Engineer: The target is an archaeal DUF523 domain-containing protein. The site spans a helix, a loop and a strand, with nonpolar side chains lying among charged ones. How does a binder cover the greasy parts while accommodating the charges?

The target sequence is: MTTIRVVAHCLLNPETRLRGLPPVPFAPEPPIIQLPCPEAGHLGLDRWEVTKNQIDVPSYRRYCRQVFAHQADLIELLAKKGHKIEVVGVAKSPSCGAASTTEGYTGGRIRPQEHDHVSGMGIFMEEVALELGKRGVPFRLREAGGGE

The starting minibinder, of 81 residues, is: SEVEKIVRLMEKYIRRGDREKLRKAYLKLFQMVNALYDHKEEARKLIEELEKILEKYPDIDEETRKVIKMYIKILEWYLEQ

Predicted starting complex, target first:
Amino acid sequence: MTTIRVVAHCLLNPETRLRGLPPVPFAPEPPIIQLPCPEAGHLGLDRWEVTKNQIDVPSYRRYCRQVFAHQADLIELLAKKGHKIEVVGVAKSPSCGAASTTEGYTGGRIRPQEHDHVSGMGIFMEEVALELGKRGVPFRLREAGGGE
Amino acid sequence: SEVEKIVRLMEKYIRRGDREKLRKAYLKLFQMVNALYDHKEEARKLIEELEKILEKYPDIDEETRKVIKMYIKILEWYLEQ
Repeated sequence: MTTIRVVAHCLLNPETRLRGLPPVPFAPEPPIIQLPCPEAGHLGLDRWEVTKNQIDVPSYRRYCRQVFAHQADLIELLAKKGHKIEVVGVAKSPSCGAASTTEGYTGGRIRPQEHDHVSGMGIFMEEVALELGKRGVPFRLREAGGGE
Repeated sequence: SEVEKIVRLMEKYIRRGDREKLRKAYLKLFQMVNALYDHKEEARKLIEELEKILEKYPDIDEETRKVIKMYIKILEWYLEQ
């Protein structure tokens, strides 16, 4: 029995991280399953910063469920063999936050806007947690970059 | 207790087919469970409360029972650290 680390994509591939954000320190500990990056896959690498309230829409949640499905199948198989599952999110991320996320942008024409860092999960992490729960897969949720 | 209220809401929303409210209740309980990873005494208390819920409602629907048992397992992992 080992712990399988299911990690947000940008913790291993920082090129998918929003440009301008500082690196998130993360020491990879095999065995690892790398999640897809739904923000990069859906919005592109050149995306503007978004907040959780802006991407809390049915199409993005459906996309998150779709891109997780294959990993969810593998995670379920590993959990049934007795492995522990640990999911690692990214502090303050509107998609991949595990304990903290970002809210407050209202959209519109490009202009400076203020946001807040708040407790809570990002949209993708919510869909991951819901899917694993639906499958009865116990897991611990951790967060990189927030002093967890 | 707040945990009992959340579990009763989960059962209610399952019976009604209210998937949106069910997922909110699930996530709220999960966040409570996850916050206890380094709080062993509080984790023990939550296990006891969840076990009492399983005893109090022997006819609870299978999906809700499965979720409660999963949370107990997660909390037991915290105690093993």

Analyst: It approaches mainly with its second and fourth helices. Every structure and every change in binding discussed here is a computed prediction, unconfirmed by measurement. Each design is built on the best so far, the incumbent, and compared with it.

Engineer: In what direction, if any, would Arg23Tyr, Leu27Glu, Lys66Arg and Met70Asn together move binding?

Analyst: Sharply downward, by prediction. In the incumbent, binder Arg23 and Leu27 rest on target Leu130, Met70 covers target Gly133 and the Gly136 to Pro138 loop, and Lys66 grazes that area. The variant has no reliable placement. Putting glutamate beside target Glu126 could be costly, but no edit is isolated.

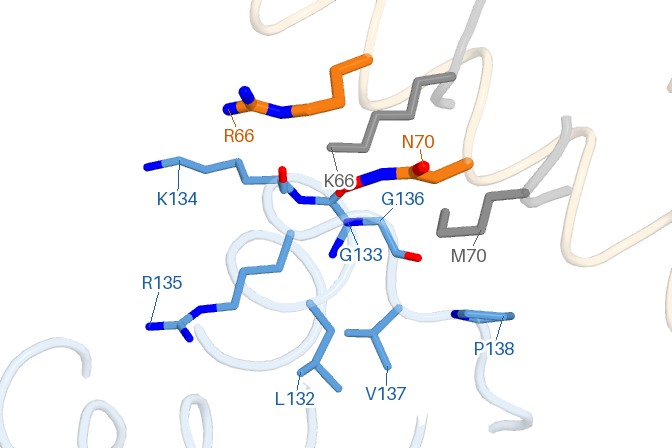
Met70Asn and Lys66Arg beside target Leu132 to Pro138, with old side chains gray, new ones orange and target residues blue. In every panel, a dashed line is a polar contact in that particular model; the description keeps to bonds found in a majority of the models.

Engineer: Judge the design with Leu27Val, Asn34Tyr, Lys66His and Trp77Phe: does binding drop?

Analyst: Yes, predicted binding drops steeply. Binder Asn34 originally hydrogen-bonds to the backbone of target Leu141, while Trp77 lies against target Lys84 and Pro138. Smaller side chains at 27 and 77 may cover less surface, and tyrosine may not preserve that bond, though the new contacts are too uncertain to tell.

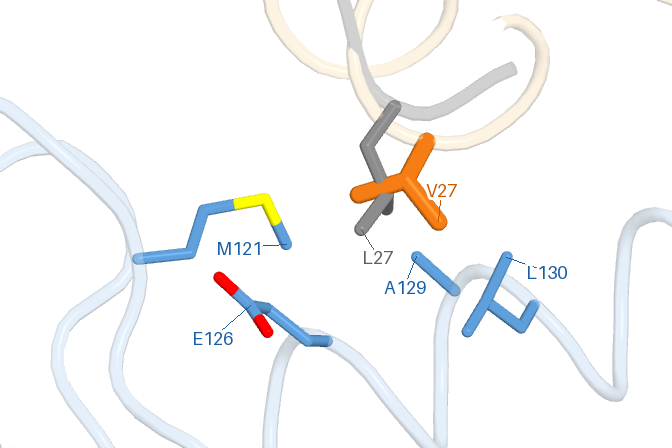
Leu27Val, laid onto the earlier design's pose, near target Met121, Glu126, Ala129 and Leu130.

Engineer: Should I expect Trp77Leu alone, in the fourth helix, to boost binding?

Analyst: No, expect a large decline. Tryptophan offers target Lys84 and Pro138 a broad, flat ring, and with leucine no convincing complex emerges. Since this is the only edit, I infer that a smaller nonpolar side chain cannot replace that surface.

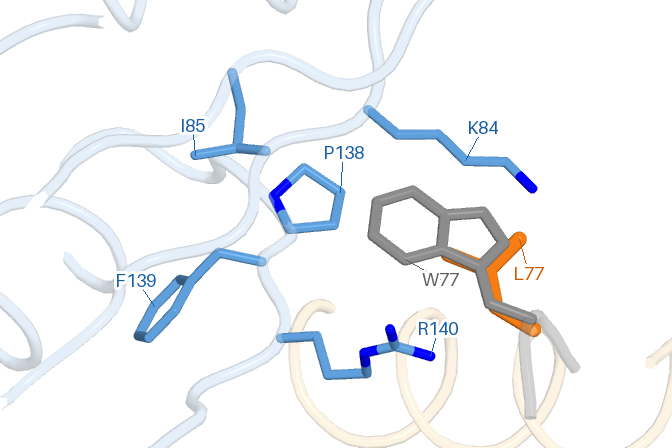
Trp77Leu beside target Lys84, Ile85 and Pro138 to Arg140.

Engineer: Were the binder to carry Tyr26Ala and Lys66Asp, how would it fare?

Analyst: Far worse than the incumbent, the prediction says. Binder Tyr26, in the second helix, lies on target Ala129 and Leu130 and hydrogen-bonds to the Ala129 backbone. Alanine has neither ring nor hydroxyl, which may explain the unsettled placement, although the charge reversal at 66 could contribute.

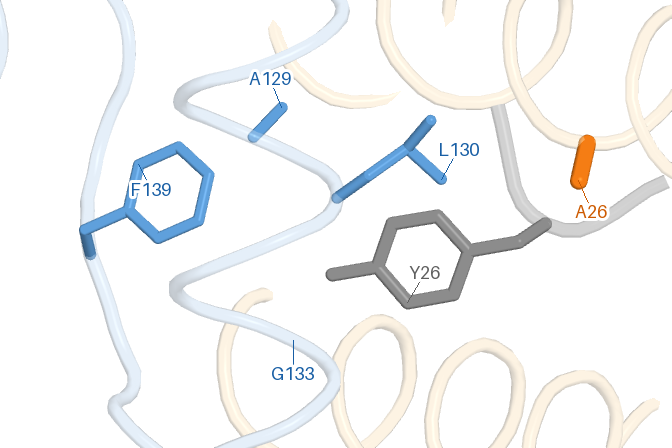
Tyr26Ala near target Ala129, Leu130, Gly133 and Phe139.

Engineer: Might a design with Arg23Glu, Leu27Tyr, Phe30Tyr and Glu80Val bind more poorly?

Analyst: Yes, much poorer binding is expected. Binder Phe30 sits among target Met121, Ala129, Phe139 and Leu141, a nonpolar patch where an added hydroxyl may fit badly. Tyrosine at 27 adds bulk, and valine cannot keep binder Glu80's salt bridge to target Lys84. Without a dependable structure, these remain possibilities.

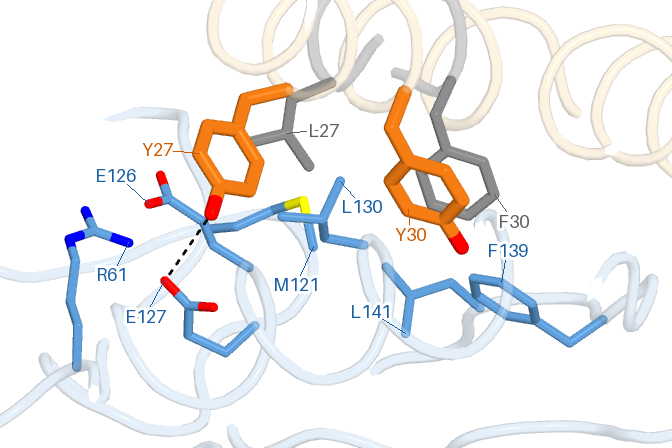
Phe30Tyr and Leu27Tyr among target residues including Met121, Glu126, Leu130, Phe139 and Leu141.

Engineer: Good or bad for binding: Gln31His with Trp77Phe?

Analyst: Very bad, as modelled. Binder Gln31 originally touches target Met121, and the variant's contacts are unresolved. The result fits a need for tryptophan's larger ring at 77, but histidine may share the blame.

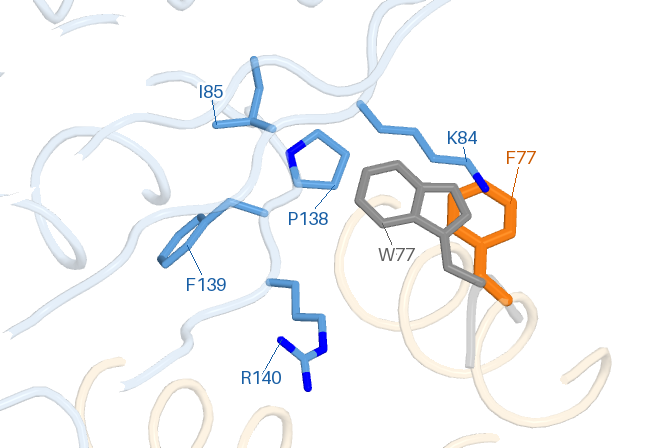
Trp77Phe, laid onto the earlier design's pose, beside target Lys84, Ile85 and Pro138 to Arg140.

Engineer: Which way, if any, would Tyr26His and Lys73Phe move binding?

Analyst: A long way down, in the prediction. Histidine may be too short to reach the backbone of target Ala129 as tyrosine does, while phenylalanine replaces a flexible chain against target Pro138 with a rigid ring. No trustworthy arrangement emerges to separate these effects.

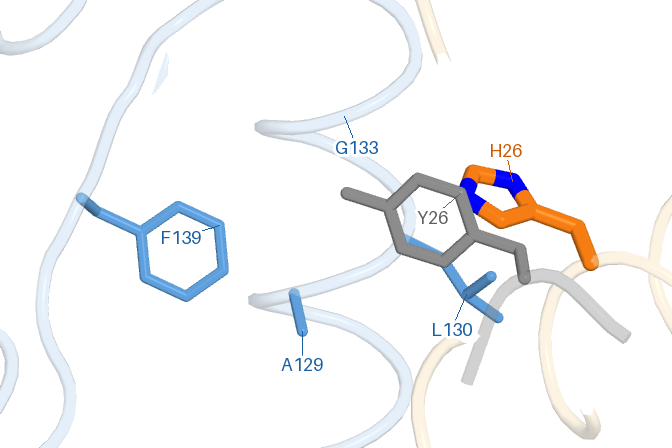
Tyr26His near target Ala129, Leu130, Gly133 and Phe139.

Engineer: Judge Lys66Ile by itself: does binding drop?

Analyst: Yes, it is predicted to drop. Binder Lys66, in the fourth helix, only brushes target Lys134, Arg135 and Gly136, yet with isoleucine the binder's placement becomes uncertain. Such light contacts do not explain the loss.

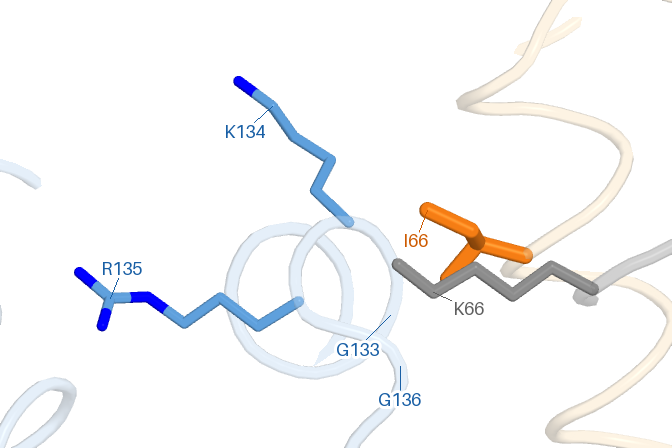
Lys66Ile beside target Gly133 to Gly136.

Engineer: Should I expect a boost from Arg23Lys, Phe30Ser, Gln31Arg and Met70Ser?

Analyst: No, expect about the same binding, so the starting design remains the incumbent. Both serines give up nonpolar contact. However, binder Arg31 gains a hydrogen bond to target Ser119, Lys23 keeps target Leu130 without crowding the like charge of target Arg61, and Ile74 reaches target Phe139. Gains and losses may cancel.

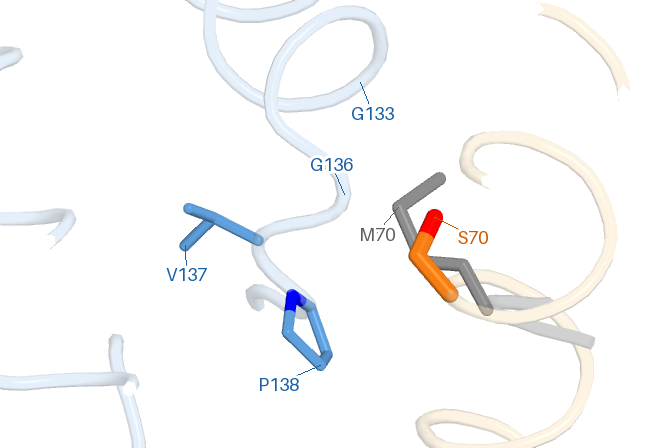
Met70Ser beside target Gly133, Gly136, Val137 and Pro138.

Engineer: How would the binder fare with Tyr37Glu, in a loop?

Analyst: Better, by prediction, and this design becomes the incumbent. Tyrosine simply leans on target Arg140, whereas glutamate forms salt bridges with both Arg140 and Arg142. Alternate residues on a strand point the same way, so one carboxylate can meet both, which probably explains the gain. Binder Trp77 and Gln81 also pick up contact with target Arg140, the latter through a hydrogen bond.

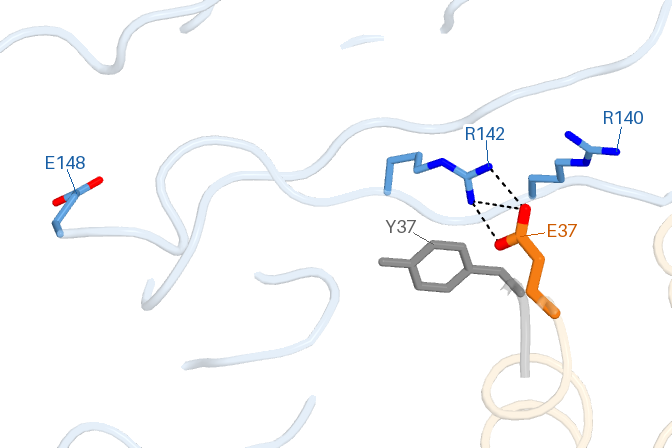
Tyr37Glu with target Arg140, Arg142 and Glu148.

Engineer: Might adding Arg23Lys and Met70Ile make it bind more poorly?

Analyst: Yes, poorer binding is expected. In this incumbent, binder Arg23 forms a salt bridge with target Glu127, while lysine keeps only the contact with target Leu130. Binder Gln81 also loses its hydrogen bond. Isoleucine touches the same residues as methionine, so the lost polar contacts are the more visible explanation, though shape could matter too.

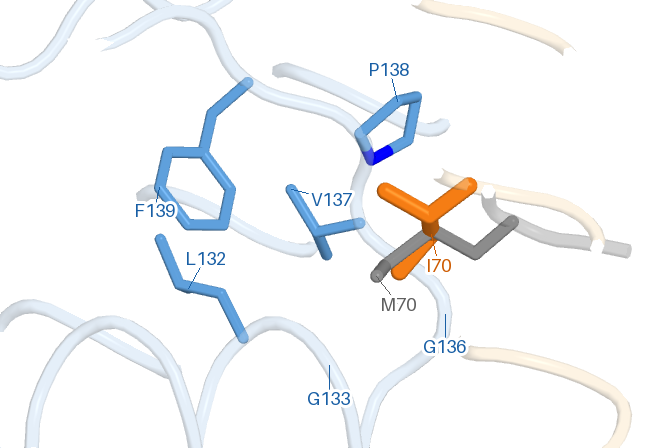
Met70Ile beside target Leu132, Gly133 and Gly136 to Phe139.

Engineer: Good or bad for binding: Ile68Leu and Ile74Leu, both in the fourth helix?

Analyst: Very good, in the prediction, and both carry forward in a new incumbent. The contacts do not explain so large a gain. Binder position 68 has no steady target contact before or after, and 74 goes from resting on target Pro138 to skimming Pro138, Phe139 and Arg140. Some contacts disappear, including binder Trp77's with target Pro138. Leucine generally suits helices better than beta-branched isoleucine, so the helix may be steadier or better seated.

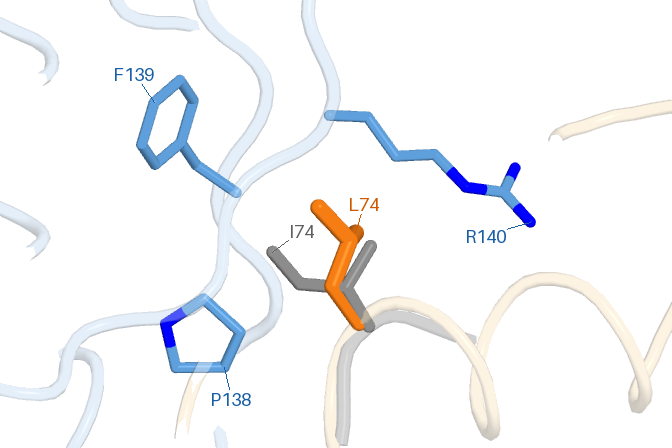
Ile74Leu beside target Pro138, Phe139 and Arg140.

Engineer: In what direction would Tyr26Asn, Leu27Ala, Glu63His and Tyr78Ile move binding?

Analyst: Steeply downward, as computed. Binder Tyr26 and Leu27 cover the target helix around Leu130, with the tyrosine hydrogen-bonding to the backbone of target Ala129 and Gly133. Binder Glu63 meets target Lys134, and Tyr78 grazes target Arg140. Shrinking 26 and 27 plausibly uncovers the helix, but the variant cannot be placed with confidence.

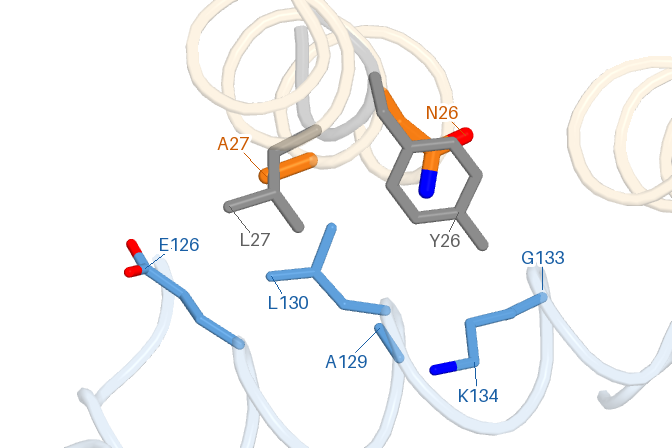
Tyr26Asn and Leu27Ala, laid onto the earlier design's pose, near target Glu126, Ala129, Leu130, Gly133 and Lys134.

Engineer: Judge Arg23Phe, Met70Ile, Leu74Val and Gln81Ser: does binding drop?

Analyst: Yes, a large drop is predicted. Phenylalanine cannot keep the salt bridge to target Glu127, serine has less reach toward target Arg140, and positions 70 and 74 both become beta-branched within a helix. Any of these might hurt, and there is no clear bound structure to decide among them.

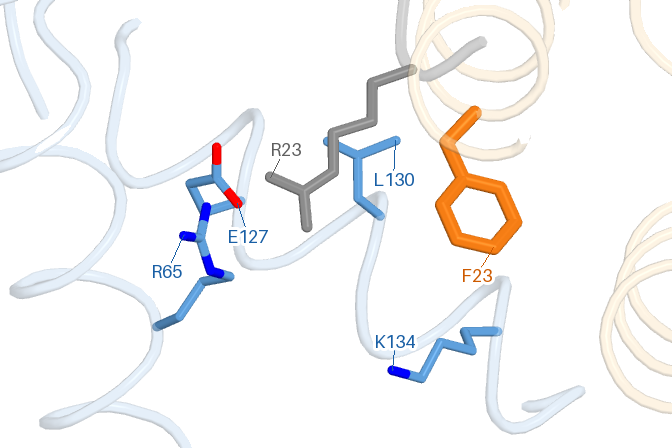
Arg23Phe, laid onto the earlier design's pose, near target Arg65, Glu127, Leu130 and Lys134.

Engineer: Should I expect Arg23Phe, Lys66Arg, Leu74Ile and Trp77Leu to boost binding?

Analyst: No, expect a severe decline. The incumbent's Trp77 spans target Lys84, Ile85, Phe139 and Arg140, and leucine there has already fared badly alone. This design also removes the charge at 23 and undoes the edit at 74. Its own contacts are uncertain, so the lost ring is only one suspect.

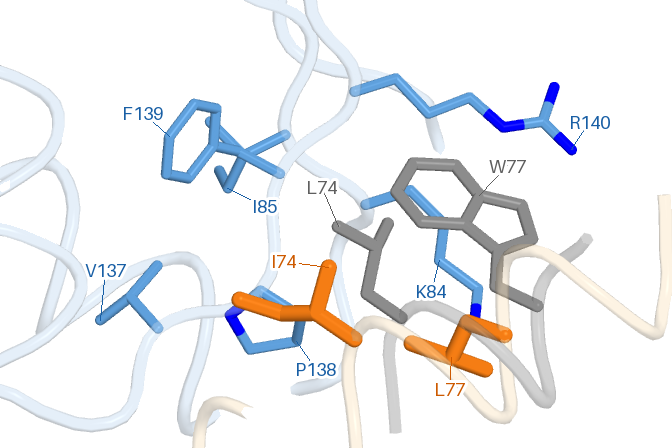
Trp77Leu and Leu74Ile, laid onto the earlier design's pose, beside target Lys84, Ile85 and Val137 to Arg140.

Engineer: Were the binder to carry Arg23Glu, Gln31Arg, Asn34Thr and Gln81Asp, how would it fare?

Analyst: Better than the incumbent, by prediction, and all four edits are kept. Binder Glu23 forms a salt bridge with target Lys134 and removes the like-charge pairing with target Arg65, although target Glu127 turns from partner into like-charged neighbour. Binder Arg31 hydrogen-bonds to target Ser119 and lies along Met121, while Asp81 forms a salt bridge with target Arg140. Binder Thr34 makes no steady contact, and Phe30 trades target Leu141 for Ala129. The new polar pairings plausibly outweigh the losses, but no single edit can take the credit.

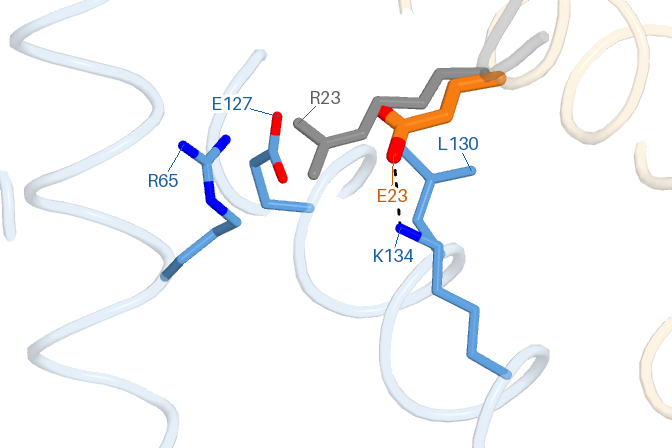
Arg23Glu near target Arg65, Glu127, Leu130 and Lys134.

Engineer: Which design is best overall?

Analyst: That one, carrying Arg23Glu, Gln31Arg, Asn34Thr, Tyr37Glu, Ile68Leu, Ile74Leu and Gln81Asp. It is predicted to bind far better than the start, with a confidently modelled interface.

Its sequence is: SEVEKIVRLMEKYIRRGDREKLEKAYLKLFRMVTALEDHKEEARKLIEELEKILEKYPDIDEETRKVLKMYIKLLEWYLED

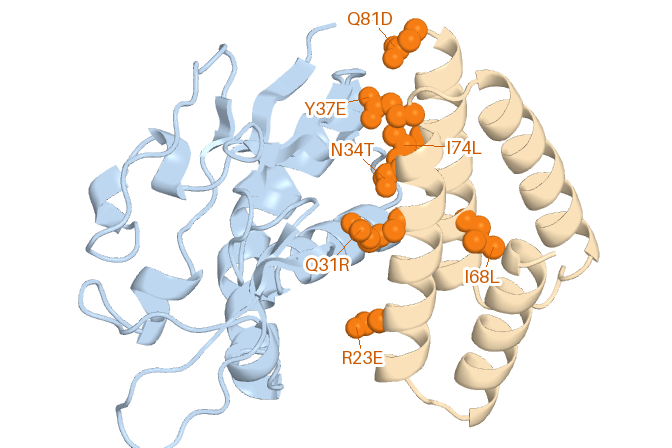
The final complex, with the target pale blue, the binder pale orange and side chains that differ from the start as orange spheres.

Engineer: What does this target want from a binder?

Analyst: The predictions favor nonpolar coverage bordered by matched charges. On the binder, that means Tyr26 and Leu27 over target Leu130, and tryptophan's broad ring at 77 against the target strands. Binder Phe30 and Met70 add coverage, though serines there are tolerated in one combination. Leucines at 68 and 74 are favored as a pair.

Around that centre, they favor an acidic side chain at 37 for target Arg140 and Arg142, the only gain traced to a single edit. Glutamate at 23 for target Lys134, arginine at 31 for target Ser119 and aspartate at 81 for target Arg140 are supported as part of a group.

They argue directly against leucine at 77 and isoleucine at 66. From combined edits, they also caution against replacing Tyr26 or Leu27, using phenylalanine at 77, or placing aromatic residues at 23 or beta-branched ones at 70 and 74.